We start from an 85-residue helical minibinder, modelled against the HigA family addiction module antidote protein from Pseudomonadota.

Target sequence: MGIRTEDLKTMDFSDIATGDRLSAVTPGDVLQDYLDGAGITAPRLAQAAGIPQARVSDILKGRRAMTADTALRLGRFFSTTPQFWMNLQSAYDLEIAENALGAELEGIRACGV

Starting binder: MDIFEFLAENPEAYKELKEIAKEALEKGFDNAEDFKEFYKENEYKLRRALFRIEEFFEFIKEQKLSESEFAKVFVFLYEEALEEQ

Structure prediction before any mutation:
Amino acid sequence: MGIRTEDLKTMDFSDIATGDRLSAVTPGDVLQDYLDGAGITAPRLAQAAGIPQARVSDILKGRRAMTADTALRLGRFFSTTPQFWMNLQSAYDLEIAENALGAELEGIRACGV
Amino acid sequence: MDIFEFLAENPEAYKELKEIAKEALEKGFDNAEDFKEFYKENEYKLRRALFRIEEFFEFIKEQKLSESEFAKVFVFLYEEALEEQ
């Protein structure tokens, strides 16, 4: 008894409704994972990247948006692009906004093409 | 390149994702509905683990991954865990 590998390959997930997006990933969530993976504390990051500790803390807790200044500093410190951090913020903002707007977006007609 | 080829080339995130898949394997499932319920309970962890991979996020920034496409990433990881037994 149990799911067979062949069944997994053809499984249809179209019936999973996730209209509730309360599990949105913040840039702070990802930043915490980077800190954990590097074995570096938030104060250490703040000192090394020249970011105020309160700003780092607020981003980690999801209380403050990722900005271009911070994204540039994180890109240098973690050897990522700054676009990575900005794109995480953009994806989060869009997900939250889509959840909040819902059916209102359906009433907007595309301009003619 | 499809998302499965991408995951095969990015083993660092694969490590943490494999832990979720191993938990699923140890739990076992009798049917597809139980499997989908486990996915829904862990969807946040999966998205978070994938989003921290810079190359993954850059790969998908030009494409929107649907909920079903994210679920298929979990299927891929579960299949890998089964094959490693």

The binder's third helix runs from a hydrophobic patch at the target's L8, M11, F13 and I16, past V25, to the acidic D29 and D33. Its fourth helix meets the target's T80, T81, F84 and L88, and its fifth returns to L8 and F13. Every structure and change in binding here comes from a prediction model, and none is measured in the lab. Each candidate is compared with the baseline, the best design up to that point, and all substitutions are in the binder.

We begin with K64→H, at a loop lysine that only grazes the target's E98. The change is predicted to be harmless, with no real gain either. Histidine finds no lasting partner, which suggests that little depends on this side chain here. The baseline keeps K64.

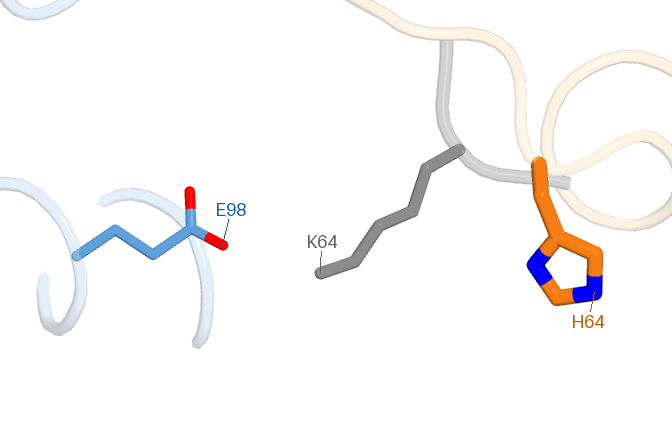
K64→H beside the target's E98, with the old side chain in gray, the new one in orange and target residues in blue. Here and below, any dashes link polar atoms that lie close in one sampled model; only those that persist from model to model count as bonds in the text.

Next is Y44→S/V75→W. Y44 lies against the target's S23, V25 and D29 and hydrogen-bonds to D29, while V75 touches the target's L8 and F13. This candidate is predicted to bind more weakly, and the model cannot place it reliably. Serine may leave a gap, or tryptophan may crowd a site that fits valine, but we cannot separate the two.

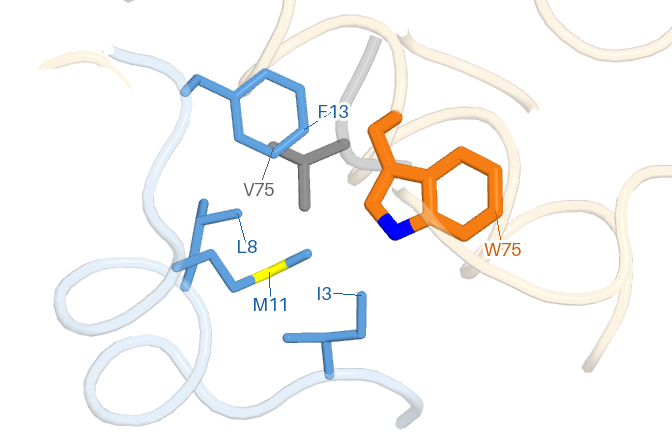
V75→W with the target's I3, L8, M11 and F13.

F35→S replaces a ring in the third helix that rests on the target's L8, M11 and F13. The candidate scores about level with the baseline, which stays. Serine holds no steady contact and the binder shifts, losing contacts with the target's I3 and M11 while its R47 picks up L22, S23 and A24. Those new contacts may offset the loss.

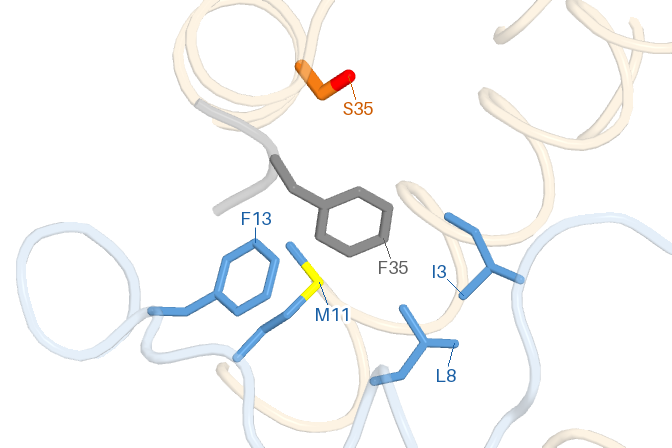
F35→S with the target's I3, L8, M11 and F13.

Further along that helix, F51→Q changes a ring that sits against the target's V25 and L88. The predicted loss is large, and no dependable pose emerges. A polar amide is probably a poor replacement for a broad nonpolar surface between these hydrophobic side chains.

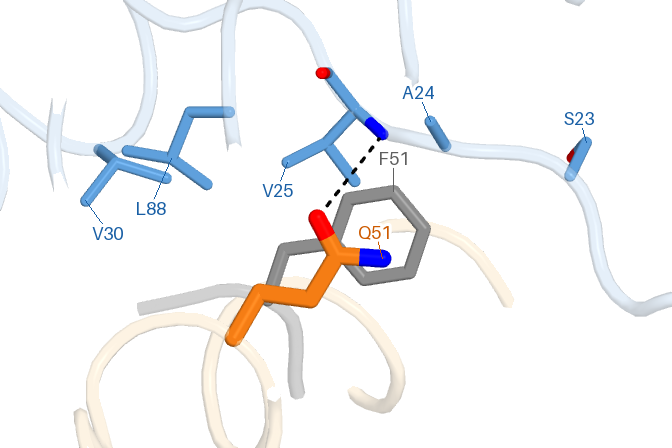
F51→Q with the target's S23, A24, V25, V30 and L88.

Its neighbour changes in R52→E. The arginine touches the target's D33 and Y34, with a salt bridge to the first and a hydrogen bond involving the backbone to the second. By the model, this candidate is far less likely to bind, and its placement is uncertain. The likely cause is the charge reversal, which removes the salt bridge and brings an acid toward D33.

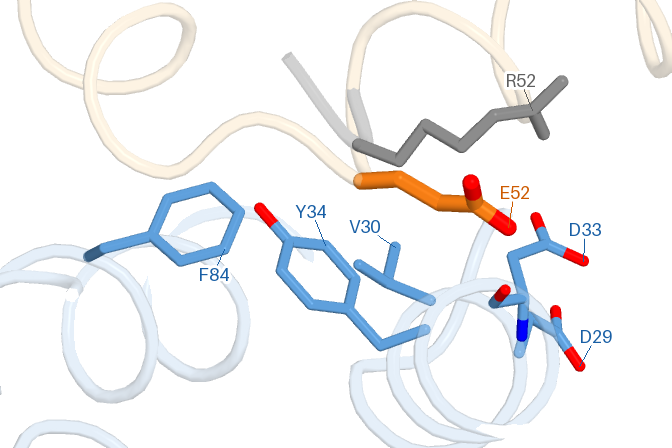
R52→E, laid onto the earlier design's pose, with the target's D29, V30, D33, Y34 and F84.

L65→I alters a loop residue that has no steady contact with the target. It is predicted to be helpful and joins the baseline. Isoleucine has no regular partner either, although the binder's Y44 now touches the target's A24. The contacts do not explain the gain; perhaps branching near the backbone shapes the loop.

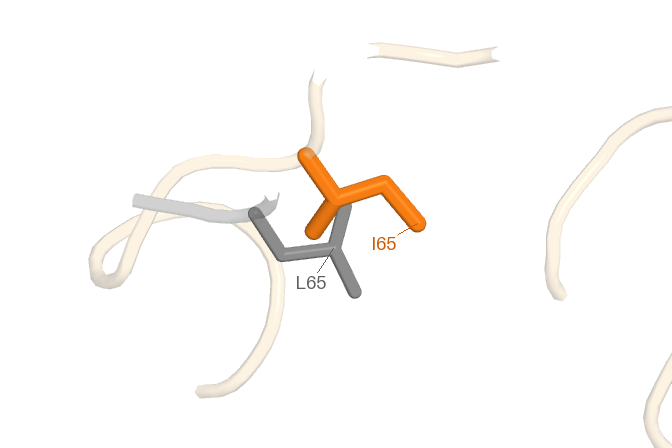
L65→I, with the old binder laid onto the new pose and no target residue close enough to draw.

In D30→Y/K36→Y, the aspartate only brushes the target's M1, G2 and I3. The lysine lies along the target's M11 and F13, hydrogen-bonds to the backbone of D12 and forms a salt bridge with D15. The pair scores below the baseline. Y30 remains peripheral, and Y36 trades the lysine's partners for the target's I16 and A17. Losing the charge pair may matter, though neither substitution is tested alone.

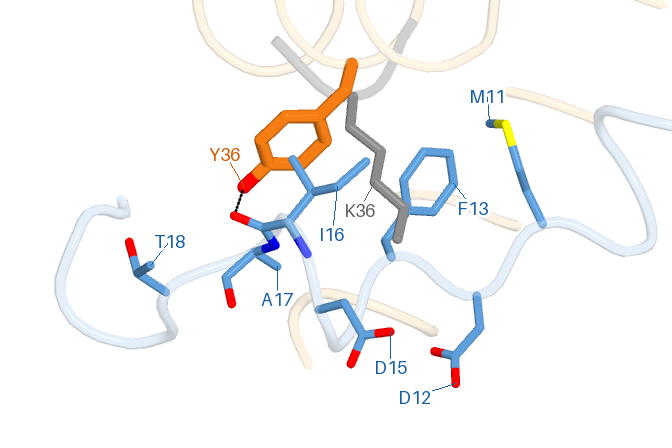
K36→Y with the target's M11, D12, F13, D15, I16 and A17.

Now take A32→E/Y39→L, where the alanine touches the target's M11 and the tyrosine its I16. This is predicted to be harmful. E32 still meets M11 and L39 reaches both F13 and I16, while the binder's K36 loses F13. An acid beside a hydrophobic patch could be costly, but the contacts give no clear explanation.

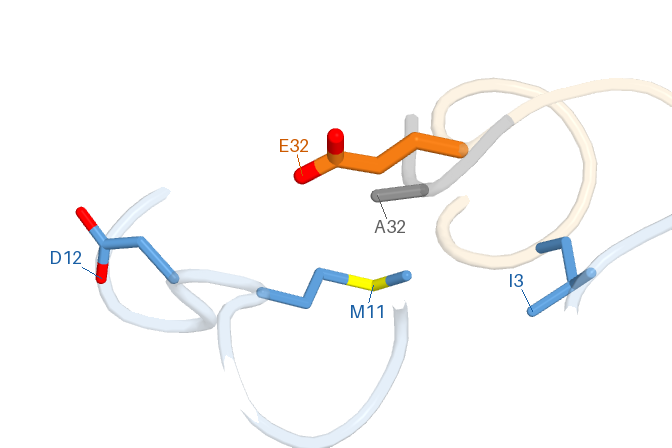
A32→E with the target's I3, M11 and D12.

K36→R returns to the lysine that meets the target's M11, D12, F13 and D15, this time keeping its charge. The result is a predicted loss. Arginine retains M11 and the D15 salt bridge, but gives up F13 and the hydrogen bond to D12. Tyrosine lost those too, so lysine's fit seems to matter as well as its charge.

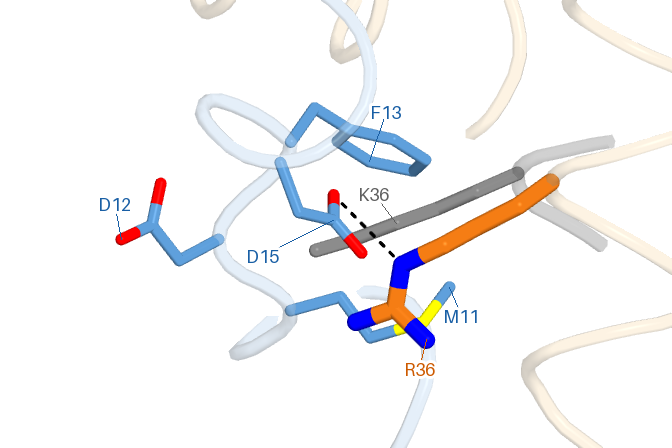
K36→R with the target's M11, D12, F13 and D15.

Y44→W/E54→F changes two hydrogen-bonding residues. Y44 covers the target's S23 to V25 and bonds to D29; E54 touches the target's T80 and F84 and bonds to both the backbone and side chain of T81. The candidate is predicted to bind much more weakly, and the model settles on no trustworthy arrangement. Phenylalanine cannot reproduce the glutamate's bonds and tryptophan lacks the tyrosine's hydroxyl, so either could be responsible.

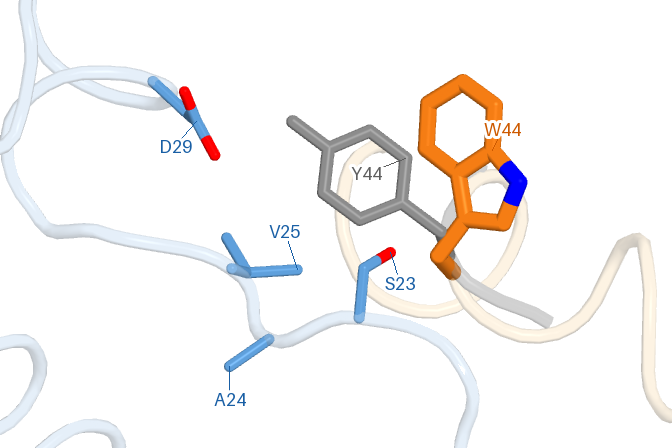
Y44→W, laid onto the earlier design's pose, with the target's S23, A24, V25 and D29.

With E43→D/R47→T, two charged side chains get shorter. In the baseline, E43 pairs with the target's R21, while R47 pairs with the target's E95 but also sits near the like charge of R21. Predicted binding is essentially unchanged, and the baseline stands. D43 hydrogen-bonds to the target's S23, and T47 touches S23 and V25. These contacts, with relief from repulsion, may balance the lost salt bridges.

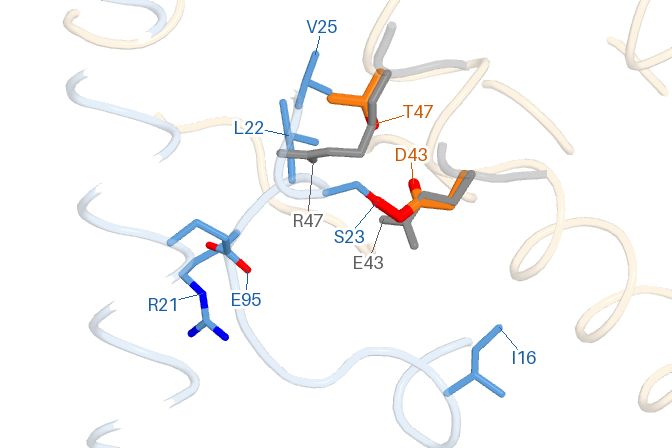
E43→D/R47→T with the target's R21, L22, S23, V25 and E95.

D30→W puts a large ring where the aspartate skims the target's first three residues. The model makes this candidate less likely to bind. Tryptophan does rest against the target's M1, and a few contacts appear elsewhere, so the contacts do not account for the loss. Touching a chain end, which is often mobile, may be worth little.

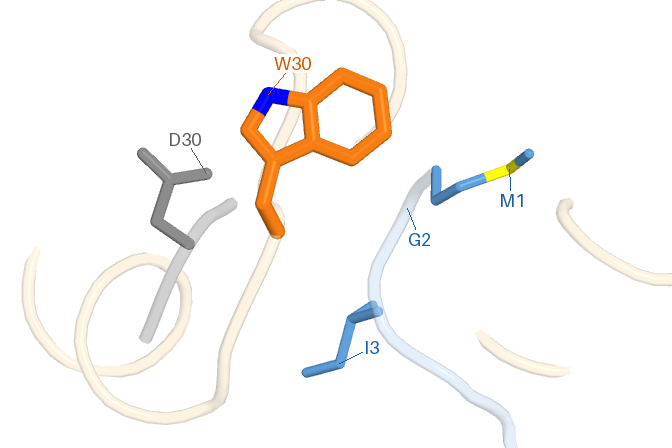
D30→W, with the old binder laid onto the new pose, beside the target's M1, G2 and I3.

For Y39→M/E67→Y, the tyrosine starts against the target's I16, and the glutamate touches the target's A17 and forms a salt bridge with R21. The pair is predicted to be harmful. M39 has no steady partner, and Y67 meets I16 in place of A17 and R21. Loss of the ring at 39 or of the old contacts at 67 could each contribute.

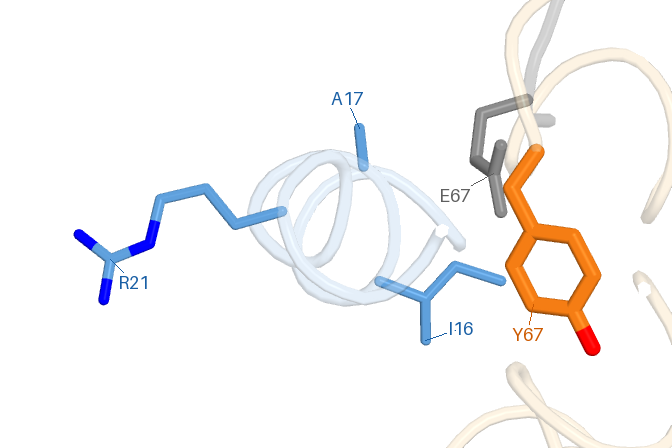
E67→Y with the target's I16, A17 and R21.

S66→L/A71→I enlarges a loop serine with no regular target contact and a fifth-helix alanine that touches the target's F13. This candidate scores above the baseline and replaces it. L66 reaches the target's D20, and I71 spans F13, I16 and A17. Fuller coverage of that hydrophobic patch is a plausible reason, though the gain belongs to the pair.

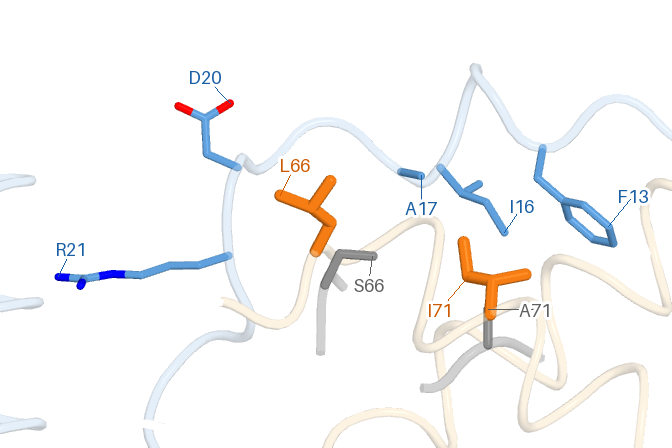
S66→L/A71→I with the target's F13, I16, A17, D20 and R21.

Then comes Y39→R/E67→N. Y39 still rests on the target's I16, while E67 now touches the target's A17 and hydrogen-bonds to the backbone of T18 and G19. We get a large predicted loss, with no credible pose. Arginine may suit the surface at I16 poorly, and asparagine may be too short to keep those backbone bonds.

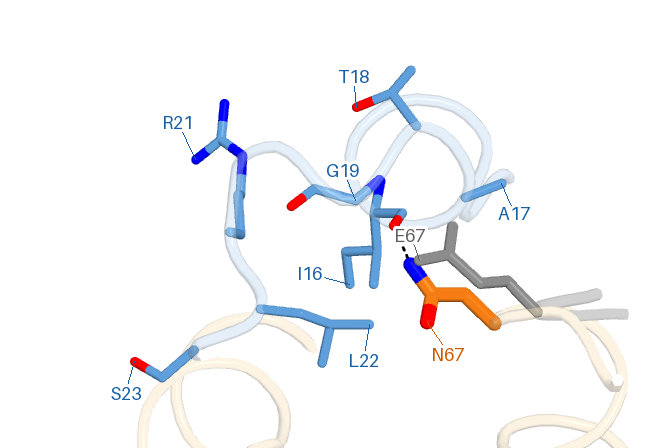
E67→N with the target's I16, A17, T18, G19, R21, L22 and S23.

In L66→T/E67→M, the leucine starts against the target's D20, and the glutamate has those same contacts with A17, T18 and G19. The candidate is predicted to bind more tightly and becomes the baseline. T66 keeps D20, and M67 lies along the target's A17, T18, L22 and S23. The binder's F56 also gains the target's L22, and its K64 gains D20. A flexible nonpolar chain probably fits this loop well, although threonine may share the credit.

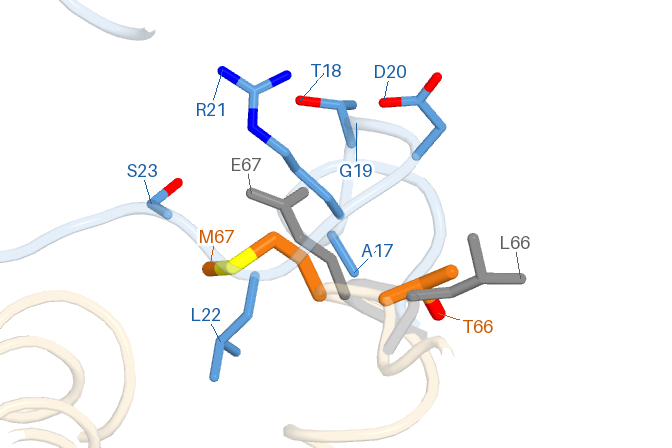
L66→T/E67→M with the target's A17, T18, D20, L22 and S23.

That is the best design overall. It carries L65→I/S66→T/E67→M/A71→I, scores far above the start and has a confidently modelled interface.

Final binder: MDIFEFLAENPEAYKELKEIAKEALEKGFDNAEDFKEFYKENEYKLRRALFRIEEFFEFIKEQKITMSEFIKVFVFLYEEALEEQ

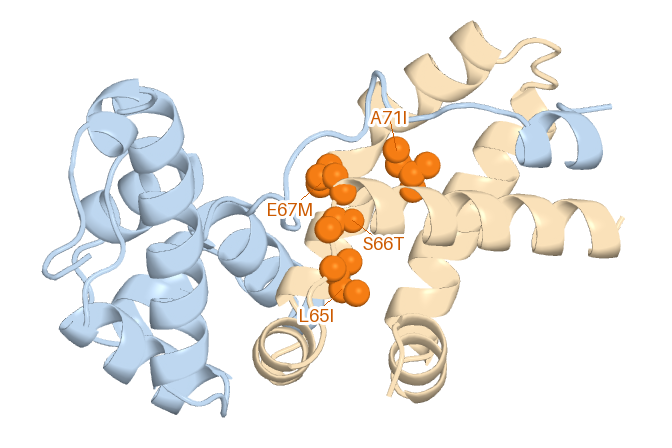
The final complex, with the target in pale blue, the binder in pale orange and side chains that differ from the start as orange spheres.

So what does this target want? The predictions most clearly favor an aromatic ring at binder position 51, against the target's V25 and L88, and a positive side chain at 52, facing D33. At 36 they prefer lysine, which reaches the target's D12, F13 and D15. They also support keeping Y39, Y44 and E54, although that evidence comes from paired substitutions. Positions 35, 43, 47 and 64 appear more tolerant.

The predicted gains cluster at binder positions 65 to 71: isoleucine at 65, whose backbone ends up hydrogen-bonded to the target's L22, threonine at 66 beside D20, and nonpolar methionine and isoleucine at 67 and 71, covering the target from F13 to S23. The predictions argue against a polar residue at 51, an acid at 52 and a bulky ring at 30, where added contact with the target's chain end brings no benefit.